# Nanobody design against a Shewanella TapY2 protein

The target is a TapY2 family type IVa secretion system protein from Shewanella.

Target sequence: MMRYIPVMLMLVTTAAFAESIEKQEYKCHVITSVGEQVTLYRWPVEKMNYYMQRLPMKKVPKSGPGRRPLIKEVVECVESEAPFSTAVAQKLDANLAR

Starting nanobody, numbered sequentially along the chain: QVQLQESGGGLVQAGGSLRLSCAASGNIDDDSSTGWYRQAPGKEREFVAGITYDGIANYADSVKGRFTISRDNAKNTVYLQMNSLKPEDTAVYYCAVRPDSDDGSTADDIYWGQGTQVTVSS

Co-folded model of the target and the binder:
């Protein structure tokens, strides 16, 4: 009595998936080497505190030719649609070219 | 790839001083900044001090006036002089190099050292 057990070879194809990380827009009121400004970022959702704590010593995002000022301090970051808590930041935000 | 070696940590009494060193090997851009972060148990890693290649320093408010960062570009070494130490300065101190990252849309490519323990007793 011969019984053949078929060995099914499962080929595991590993497709390289770029994991989709949900991101949203944030804005930060920063003190730079040349003054205060608002800077714009896209960061993973719920990671604002992680990334804002790492902004000191980064340059502001590139927006044209010329030197990018160094970020010395982060005063406040909020989601792009939220208002800043201070009038200074709200004024800077209202004047930012987008 | 950049490799970082911290040294100079240890145990010191409150009010004492320590000097940390961070020796870097590998390619470091003139546009990079080098700094110190620290992490106490159960807390997130926080910025302490940073210095640009051309010597512009920046400090967290909690250490201003007590800590001094400096660099020796010939040795690829950055120093943190820590004076008037307090128990709340107790942490693992990490050297960090931030290479030329002009793109504000990405997370930081930070090269970290292995860390050196600083313990300040009361």

All structures and binding changes described here are computed predictions, not measurements.

## The middle of CDR3, with a change in CDR1

The first mutant is Gly104Pro, in the binder's CDR3, where glycine only grazes target Tyr41 and Pro61. It is predicted to strengthen binding greatly and becomes the template, the best design so far, on which the next mutant is built. Pro104 rests against target Pro61 and makes a backbone hydrogen bond with target Arg42, although binder Asp31 loses its salt bridge to target Lys59. The ring probably adds nonpolar contact while stiffening the loop.

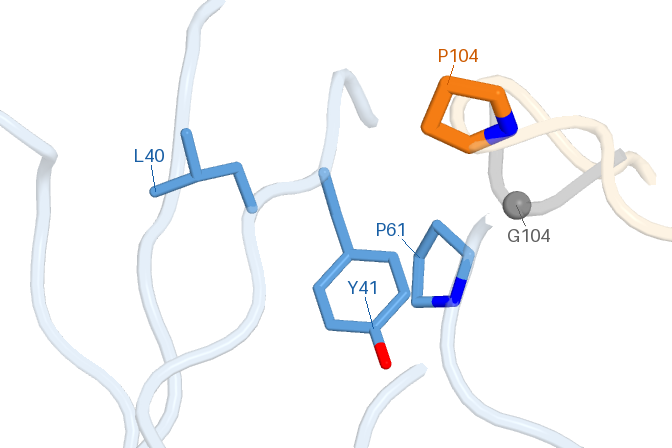
Gly104Pro near target Leu40, Tyr41 and Pro61, with the old side chain gray, the new one orange and target residues blue. Dashes in these pictures mark polar contacts in a single prediction; the text goes by what most predictions agree on, which may be fewer bonds.

Next comes Ser33Met/Ser105Asn. Ser33, in CDR1, lies against target Met57, while Ser105 brushes target Lys23 and Arg42. The modelled interface improves, and both mutations enter the template. Met33 stays on Met57, Asn105 hydrogen-bonds to the Arg42 backbone, and binder Arg98 gains bonds to the backbone of target Pro56 and Met57. Either mutation, or both, could be responsible.

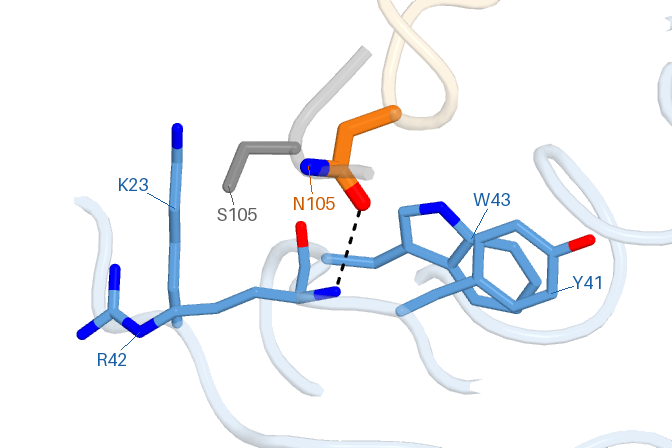
Ser105Asn beside target Lys23, Tyr41, Arg42 and Trp43.

Asn105Gln lengthens the side chain that bonds to the backbone of target Arg42. The predicted effect is strongly negative, and the template keeps asparagine. No reliable binding arrangement emerges, so any explanation is tentative, but one extra methylene may carry the amide past its partner.

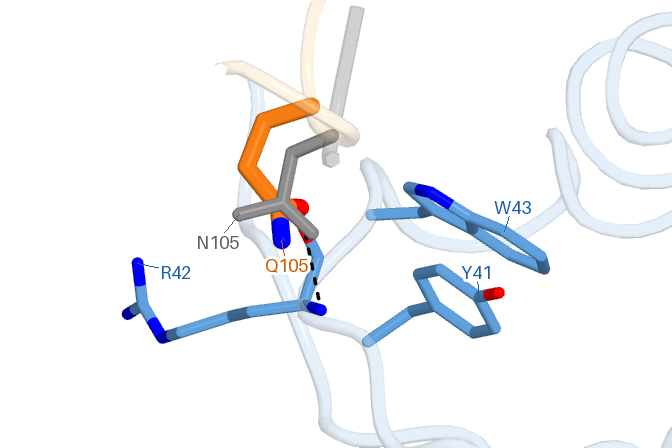
Asn105Gln with target Tyr41, Arg42 and Trp43.

## Around target Met57

Asn58Ala shortens a CDR2 residue that touches target Met57 and Lys72 and hydrogen-bonds to the Lys72 backbone. This is predicted to boost binding and is carried forward. Alanine keeps both packing contacts without the hydrogen bond, while binder Glu44 gains a hydrogen bond to target Asn49 and binder Lys64 a salt bridge to target Glu73. A smaller side chain may let the surfaces settle together more easily.

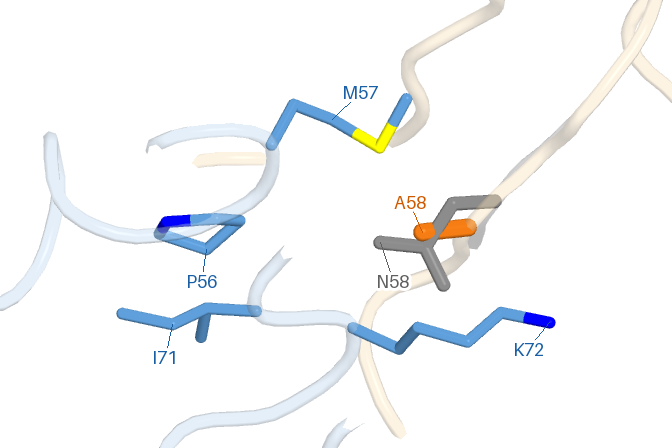
Asn58Ala among target Pro56, Met57, Ile71 and Lys72.

Met33Val returns to CDR1, where methionine contacts target Met57. The modelled interface improves, and valine joins the template. The binder shifts: Val33 touches both Met57 and target Leu70, binder Tyr37 reaches Met57, and binder Asp31 holds target Lys59 by a salt bridge and a backbone hydrogen bond. The Glu44 bond is lost. A compact, branched side chain seems to suit this hydrophobic patch.

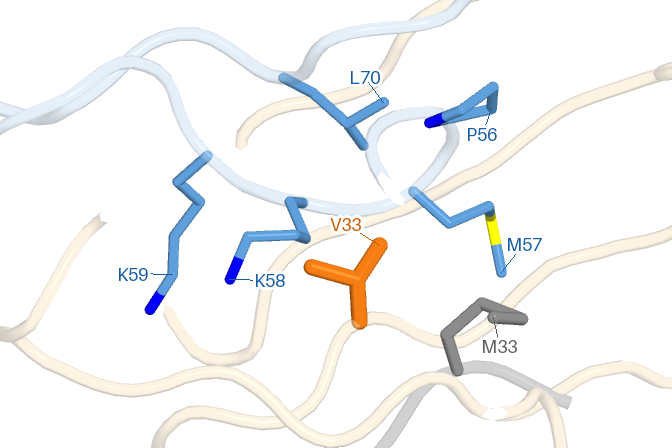
Met33Val with target Pro56, Met57, Lys58, Lys59 and Leu70.

Ala96Ile enlarges a residue at the base of CDR3 that has only marginal contact with target Met57. It is predicted to weaken binding sharply, so alanine stays. Isoleucine does pack against Met57, but binder Arg98 loses its packing on target Arg54, and binder Asp100 its salt bridge to target Lys58. The added bulk probably displaces more useful contacts.

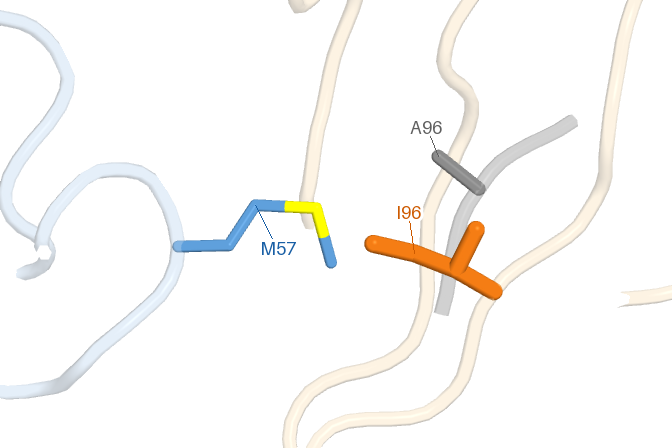
Ala96Ile next to target Met57.

## CDR3 along the basic surface

Asn105Asp puts a charge on the residue that lies against target Arg42 and bonds to its backbone. The modelled interface deteriorates badly, and the mutation is discarded. Aspartate keeps both contacts, so these do not explain the result. Farther away, binder Asp31 loses its salt bridge to target Lys59. A nearby arginine is evidently no guarantee that an acid will help.

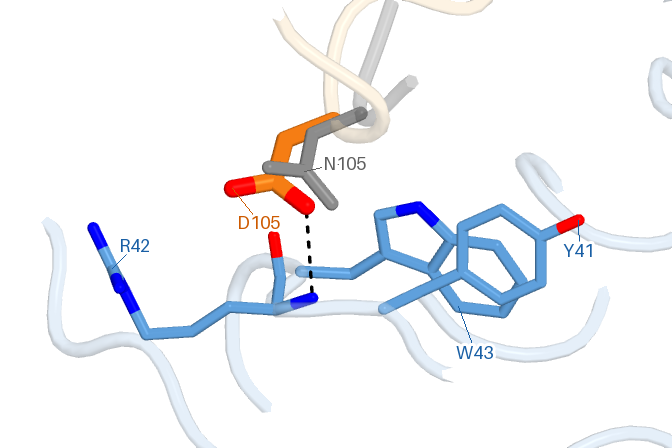
Asn105Asp near target Tyr41, Arg42 and Trp43.

Asn105Asp/Ala107Phe combines that change beside target Arg42 with a larger residue at 107, where alanine nestles against target Tyr50, Tyr51 and Arg54. The pair is predicted to diminish binding greatly and is not kept. Asp105 now forms a salt bridge with Arg42, while Phe107 touches Tyr51 and Arg54 but not Tyr50. Since aspartate alone does poorly, we learn only that phenylalanine does not rescue it.

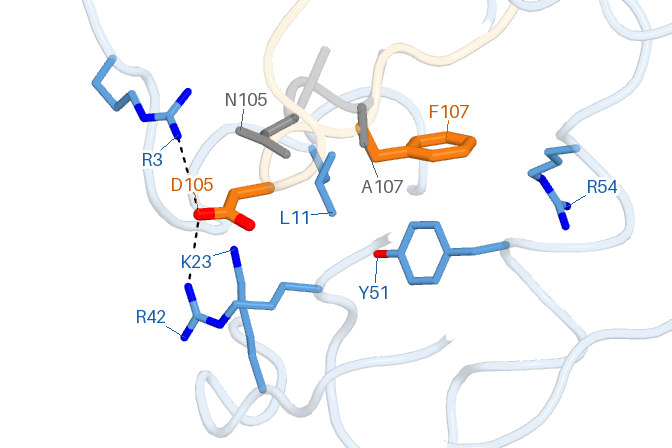
Asn105Asp/Ala107Phe, with the old binder overlaid on the new pose, near target residues including Lys23, Arg42, Tyr51 and Arg54.

In Asp108Pro, the original aspartate makes only glancing contact with target Arg54. The predicted effect is negative, leaving the template unchanged. Proline merely skims Arg54 and target Lys58, and binder Asp31 loses its backbone bond to target Lys59. The cost may come from constraining the loop or removing an acid near basic residues.

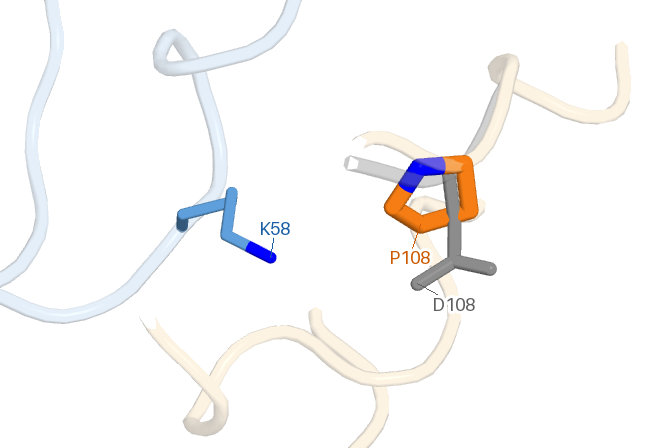
Asp108Pro beside target Lys58.

Arg98Asp reverses the charge of a residue that hydrogen-bonds to the backbone of target Arg54 and Pro56 and lies along target Arg54, Met57 and Lys58. Predicted binding weakens greatly, and arginine is retained. Asp98 gains a salt bridge to Lys58 but gives up both hydrogen bonds and the packing on Arg54 and Met57. Arginine's reach and hydrogen-bond donors apparently matter more than matching charges.

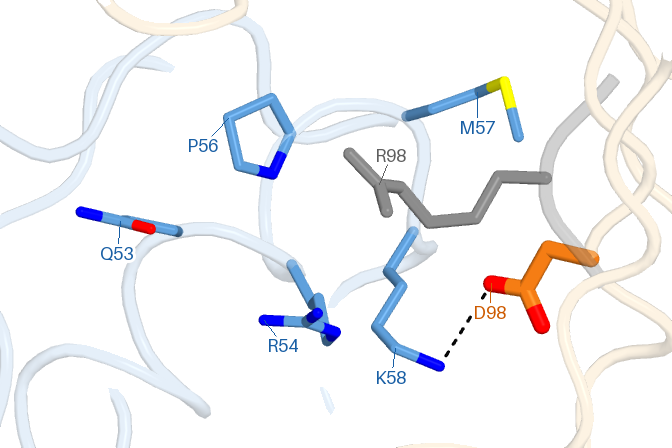
Arg98Asp with target Gln53, Arg54, Pro56, Met57 and Lys58.

Asp100Gln/Asn105Gly alters two CDR3 contacts. Asp100 packs against target Lys58 and Lys59, with a salt bridge to the first and a hydrogen bond to the backbone of the second, while Asn105 holds target Arg42. The modelled interface deteriorates markedly, and neither mutation is adopted. Gln100 bonds to the backbone of target Met57 and Lys59 but cannot form the salt bridge, and Gly105 loses the bond to Arg42. Either loss could account for the decline.

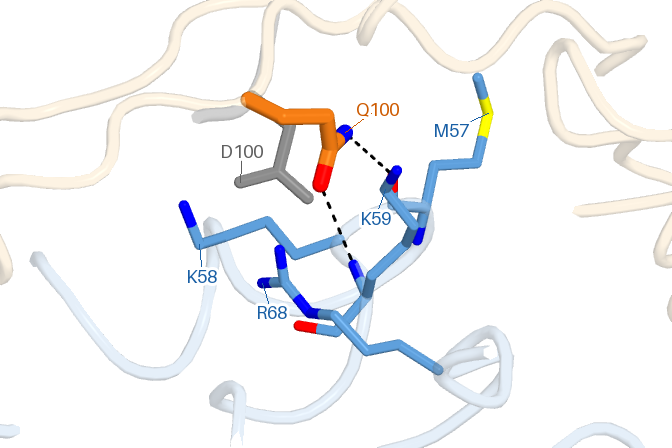
Asp100Gln near target Met57, Lys58, Lys59 and Arg68.

## The three CDRs and the target's loops

Thr52Asn/Asn105Ser changes a CDR2 threonine lying against target Lys59 and Leu70, together with the asparagine bonded to target Arg42. The predicted effect is strongly negative, so the template stands. The binder shifts, Asn52 touches target Met57 instead, and Ser105 makes no hydrogen bond to Arg42. Serine may be too short, but the change at 52 prevents us from assigning the loss.

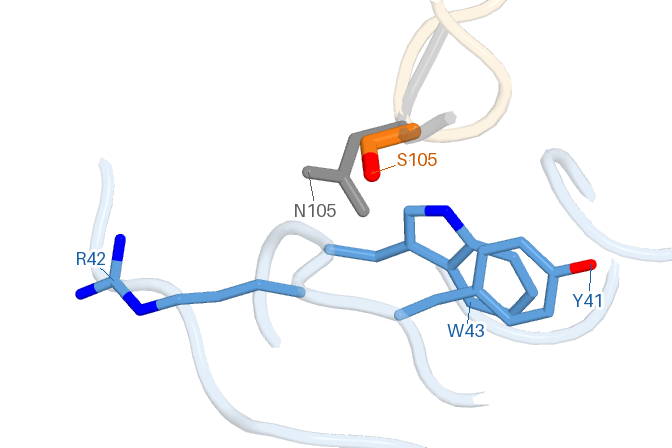
Asn105Ser with target Tyr41, Arg42 and Trp43.

Gly55Phe adds a ring in CDR2, where glycine just brushes target Arg67. It is predicted to diminish binding and is set aside. Phenylalanine finds no lasting partner, while binder Asp54 loses its salt bridge to Arg67 and binder Thr52 its contact with target Leu70. The loop may need glycine's backbone freedom.

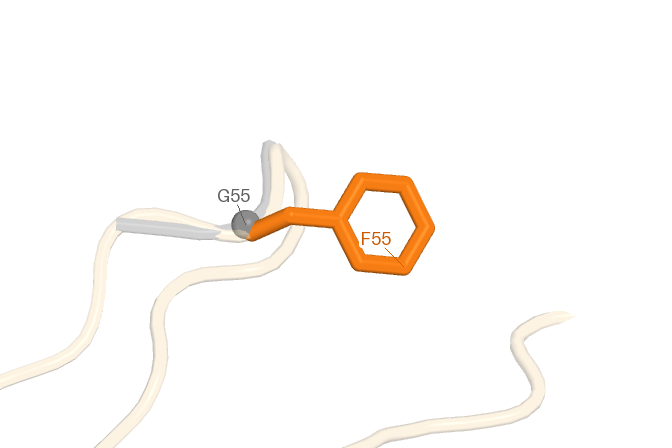
Gly55Phe, with the old binder overlaid on the new pose and no target residue close enough to draw.

Asp102Glu extends a CDR3 acid that forms a salt bridge with target Arg68. Predicted binding is essentially unchanged, and the template keeps aspartate. Glutamate hardly contacts Arg68, and the bridge from binder Asp54 to target Arg67 also disappears. These two salt bridges may therefore contribute little.

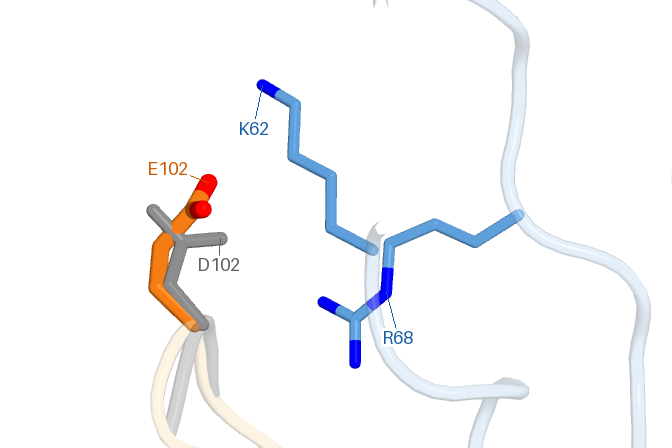
Asp102Glu near target Lys62 and Arg68.

Asp31Asn/Asp100Asn neutralizes two acids: Asp31 pairs with target Lys59, and Asp100 pairs with target Lys58 while bonding to the Lys59 backbone. The modelled interface deteriorates severely, and both aspartates stay. In the shifted complex, Asn31 has no stable contact and Asn100 scarcely reaches Lys59. Because the shapes change so little, lost charge is the likely cause, though the two positions cannot be separated.

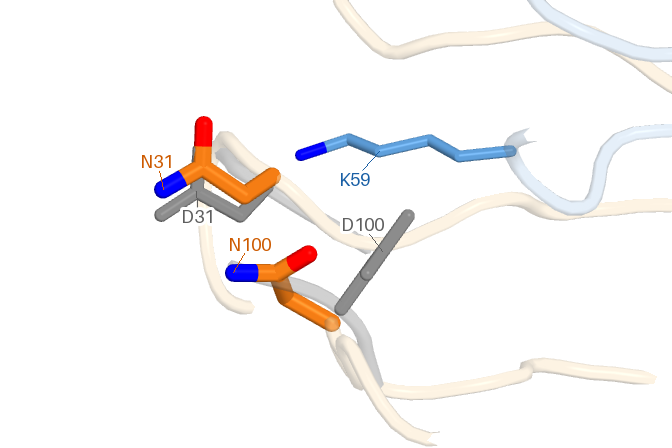
Asp31Asn/Asp100Asn near target Lys59, with the old binder overlaid on the new pose.

Asp100Pro/Ala107Ser replaces the acid that grips target Lys58 and Lys59 and the alanine that sits against target Tyr50, Tyr51 and Arg54. It is predicted to weaken binding greatly and is dropped. Ser107 keeps all three neighbours, whereas Pro100 loses steady contact and the binder moves. This points toward position 100, without isolating it.

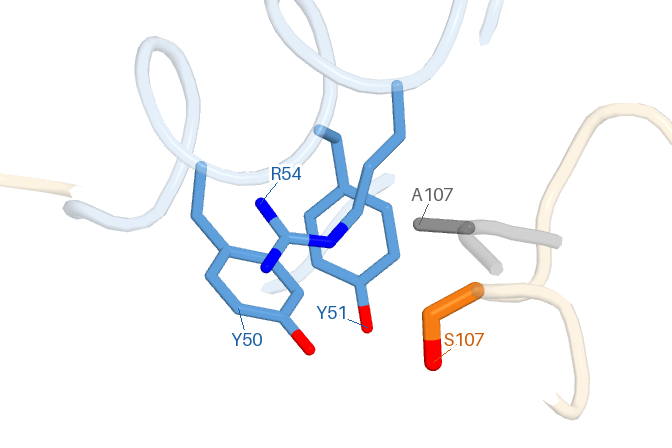
Ala107Ser against target Tyr50, Tyr51 and Arg54.

Asp54Ile changes a CDR2 residue linked to target Arg67 by a salt bridge and a backbone hydrogen bond. The predicted effect is negative, and aspartate remains. Isoleucine makes no consistent contact, and binder Thr52 comes off target Leu70. Since Asp102Glu loses the same salt bridge without penalty, the backbone bond or the seating of CDR2 may matter more.

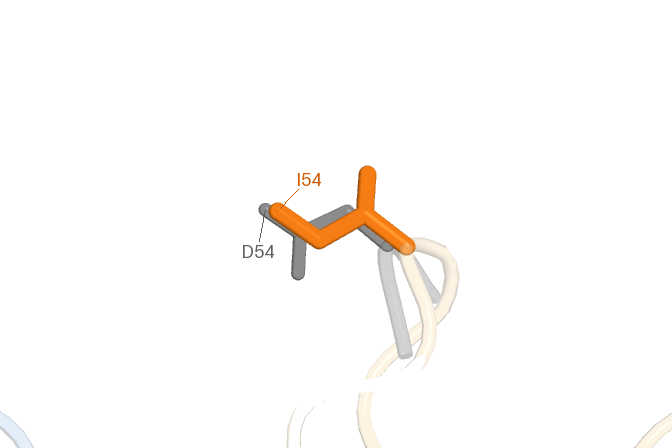
Asp54Ile, with the old binder overlaid on the new pose and no target residue near enough to show.

Arg98Gln/Ala107Val changes the arginine bonded to the backbone of target Arg54 and Pro56 and the alanine beside target Tyr50, Tyr51 and Arg54. Predicted binding diminishes steeply, so neither is kept. Gln98 still touches target Met57 and Lys58 but lacks both hydrogen bonds, Val107 loses Tyr50, and binder Asp100 lets go of target Lys59. The result agrees with Arg98Asp, although valine may share the blame.

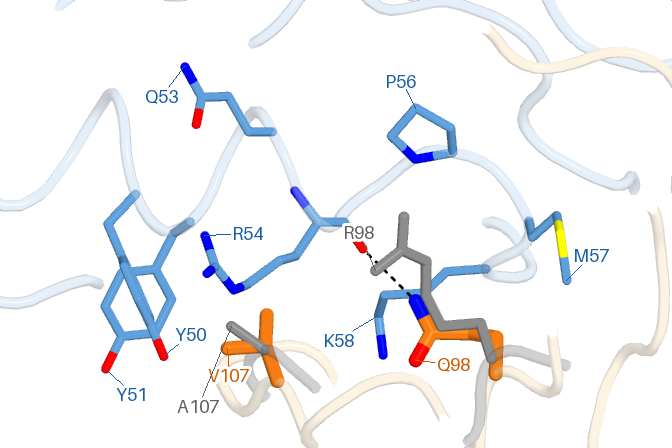
Arg98Gln/Ala107Val near target Tyr50, Tyr51, Arg54, Pro56, Met57 and Lys58.

## The whole interface

The best design is the template reached with Met33Val, which differs from the start by Ser33Val/Asn58Ala/Gly104Pro/Ser105Asn. Its interface is modelled with confidence, and it is predicted to bind much more strongly than the starting nanobody.

Final sequence: QVQLQESGGGLVQAGGSLRLSCAASGNIDDDSVTGWYRQAPGKEREFVAGITYDGIAAYADSVKGRFTISRDNAKNTVYLQMNSLKPEDTAVYYCAVRPDSDDPNTADDIYWGQGTQVTVSS

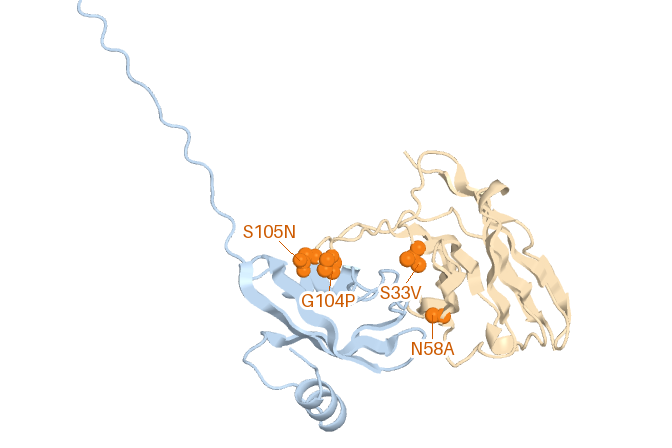
The final complex, with the target pale blue, the binder pale orange and side chains that differ from the start shown as orange spheres.

The predictions favor compact nonpolar residues around target Met57 and Leu70, namely binder Val33, Ala58 and Ala96. In CDR3 they favor Pro104 against target Tyr41 and Pro61, the short neutral amide of Asn105 at the backbone of target Arg42, and the long, donor-rich Arg98 at the backbone of target Arg54 and Pro56. Acids suit binder position 54, facing target Arg67, and positions 31 and 100, facing target Lys59 and Lys58, although the evidence for that pair comes only from double mutants. Position 102 accepts either acid.

The predictions disfavor bulk at binder positions 55 and 96, proline at 108, a longer amide at 105, and acids at 98 or 105. Although this surface of the target is basic, preserving backbone hydrogen bonds and a close fit appears more useful than adding negative charge.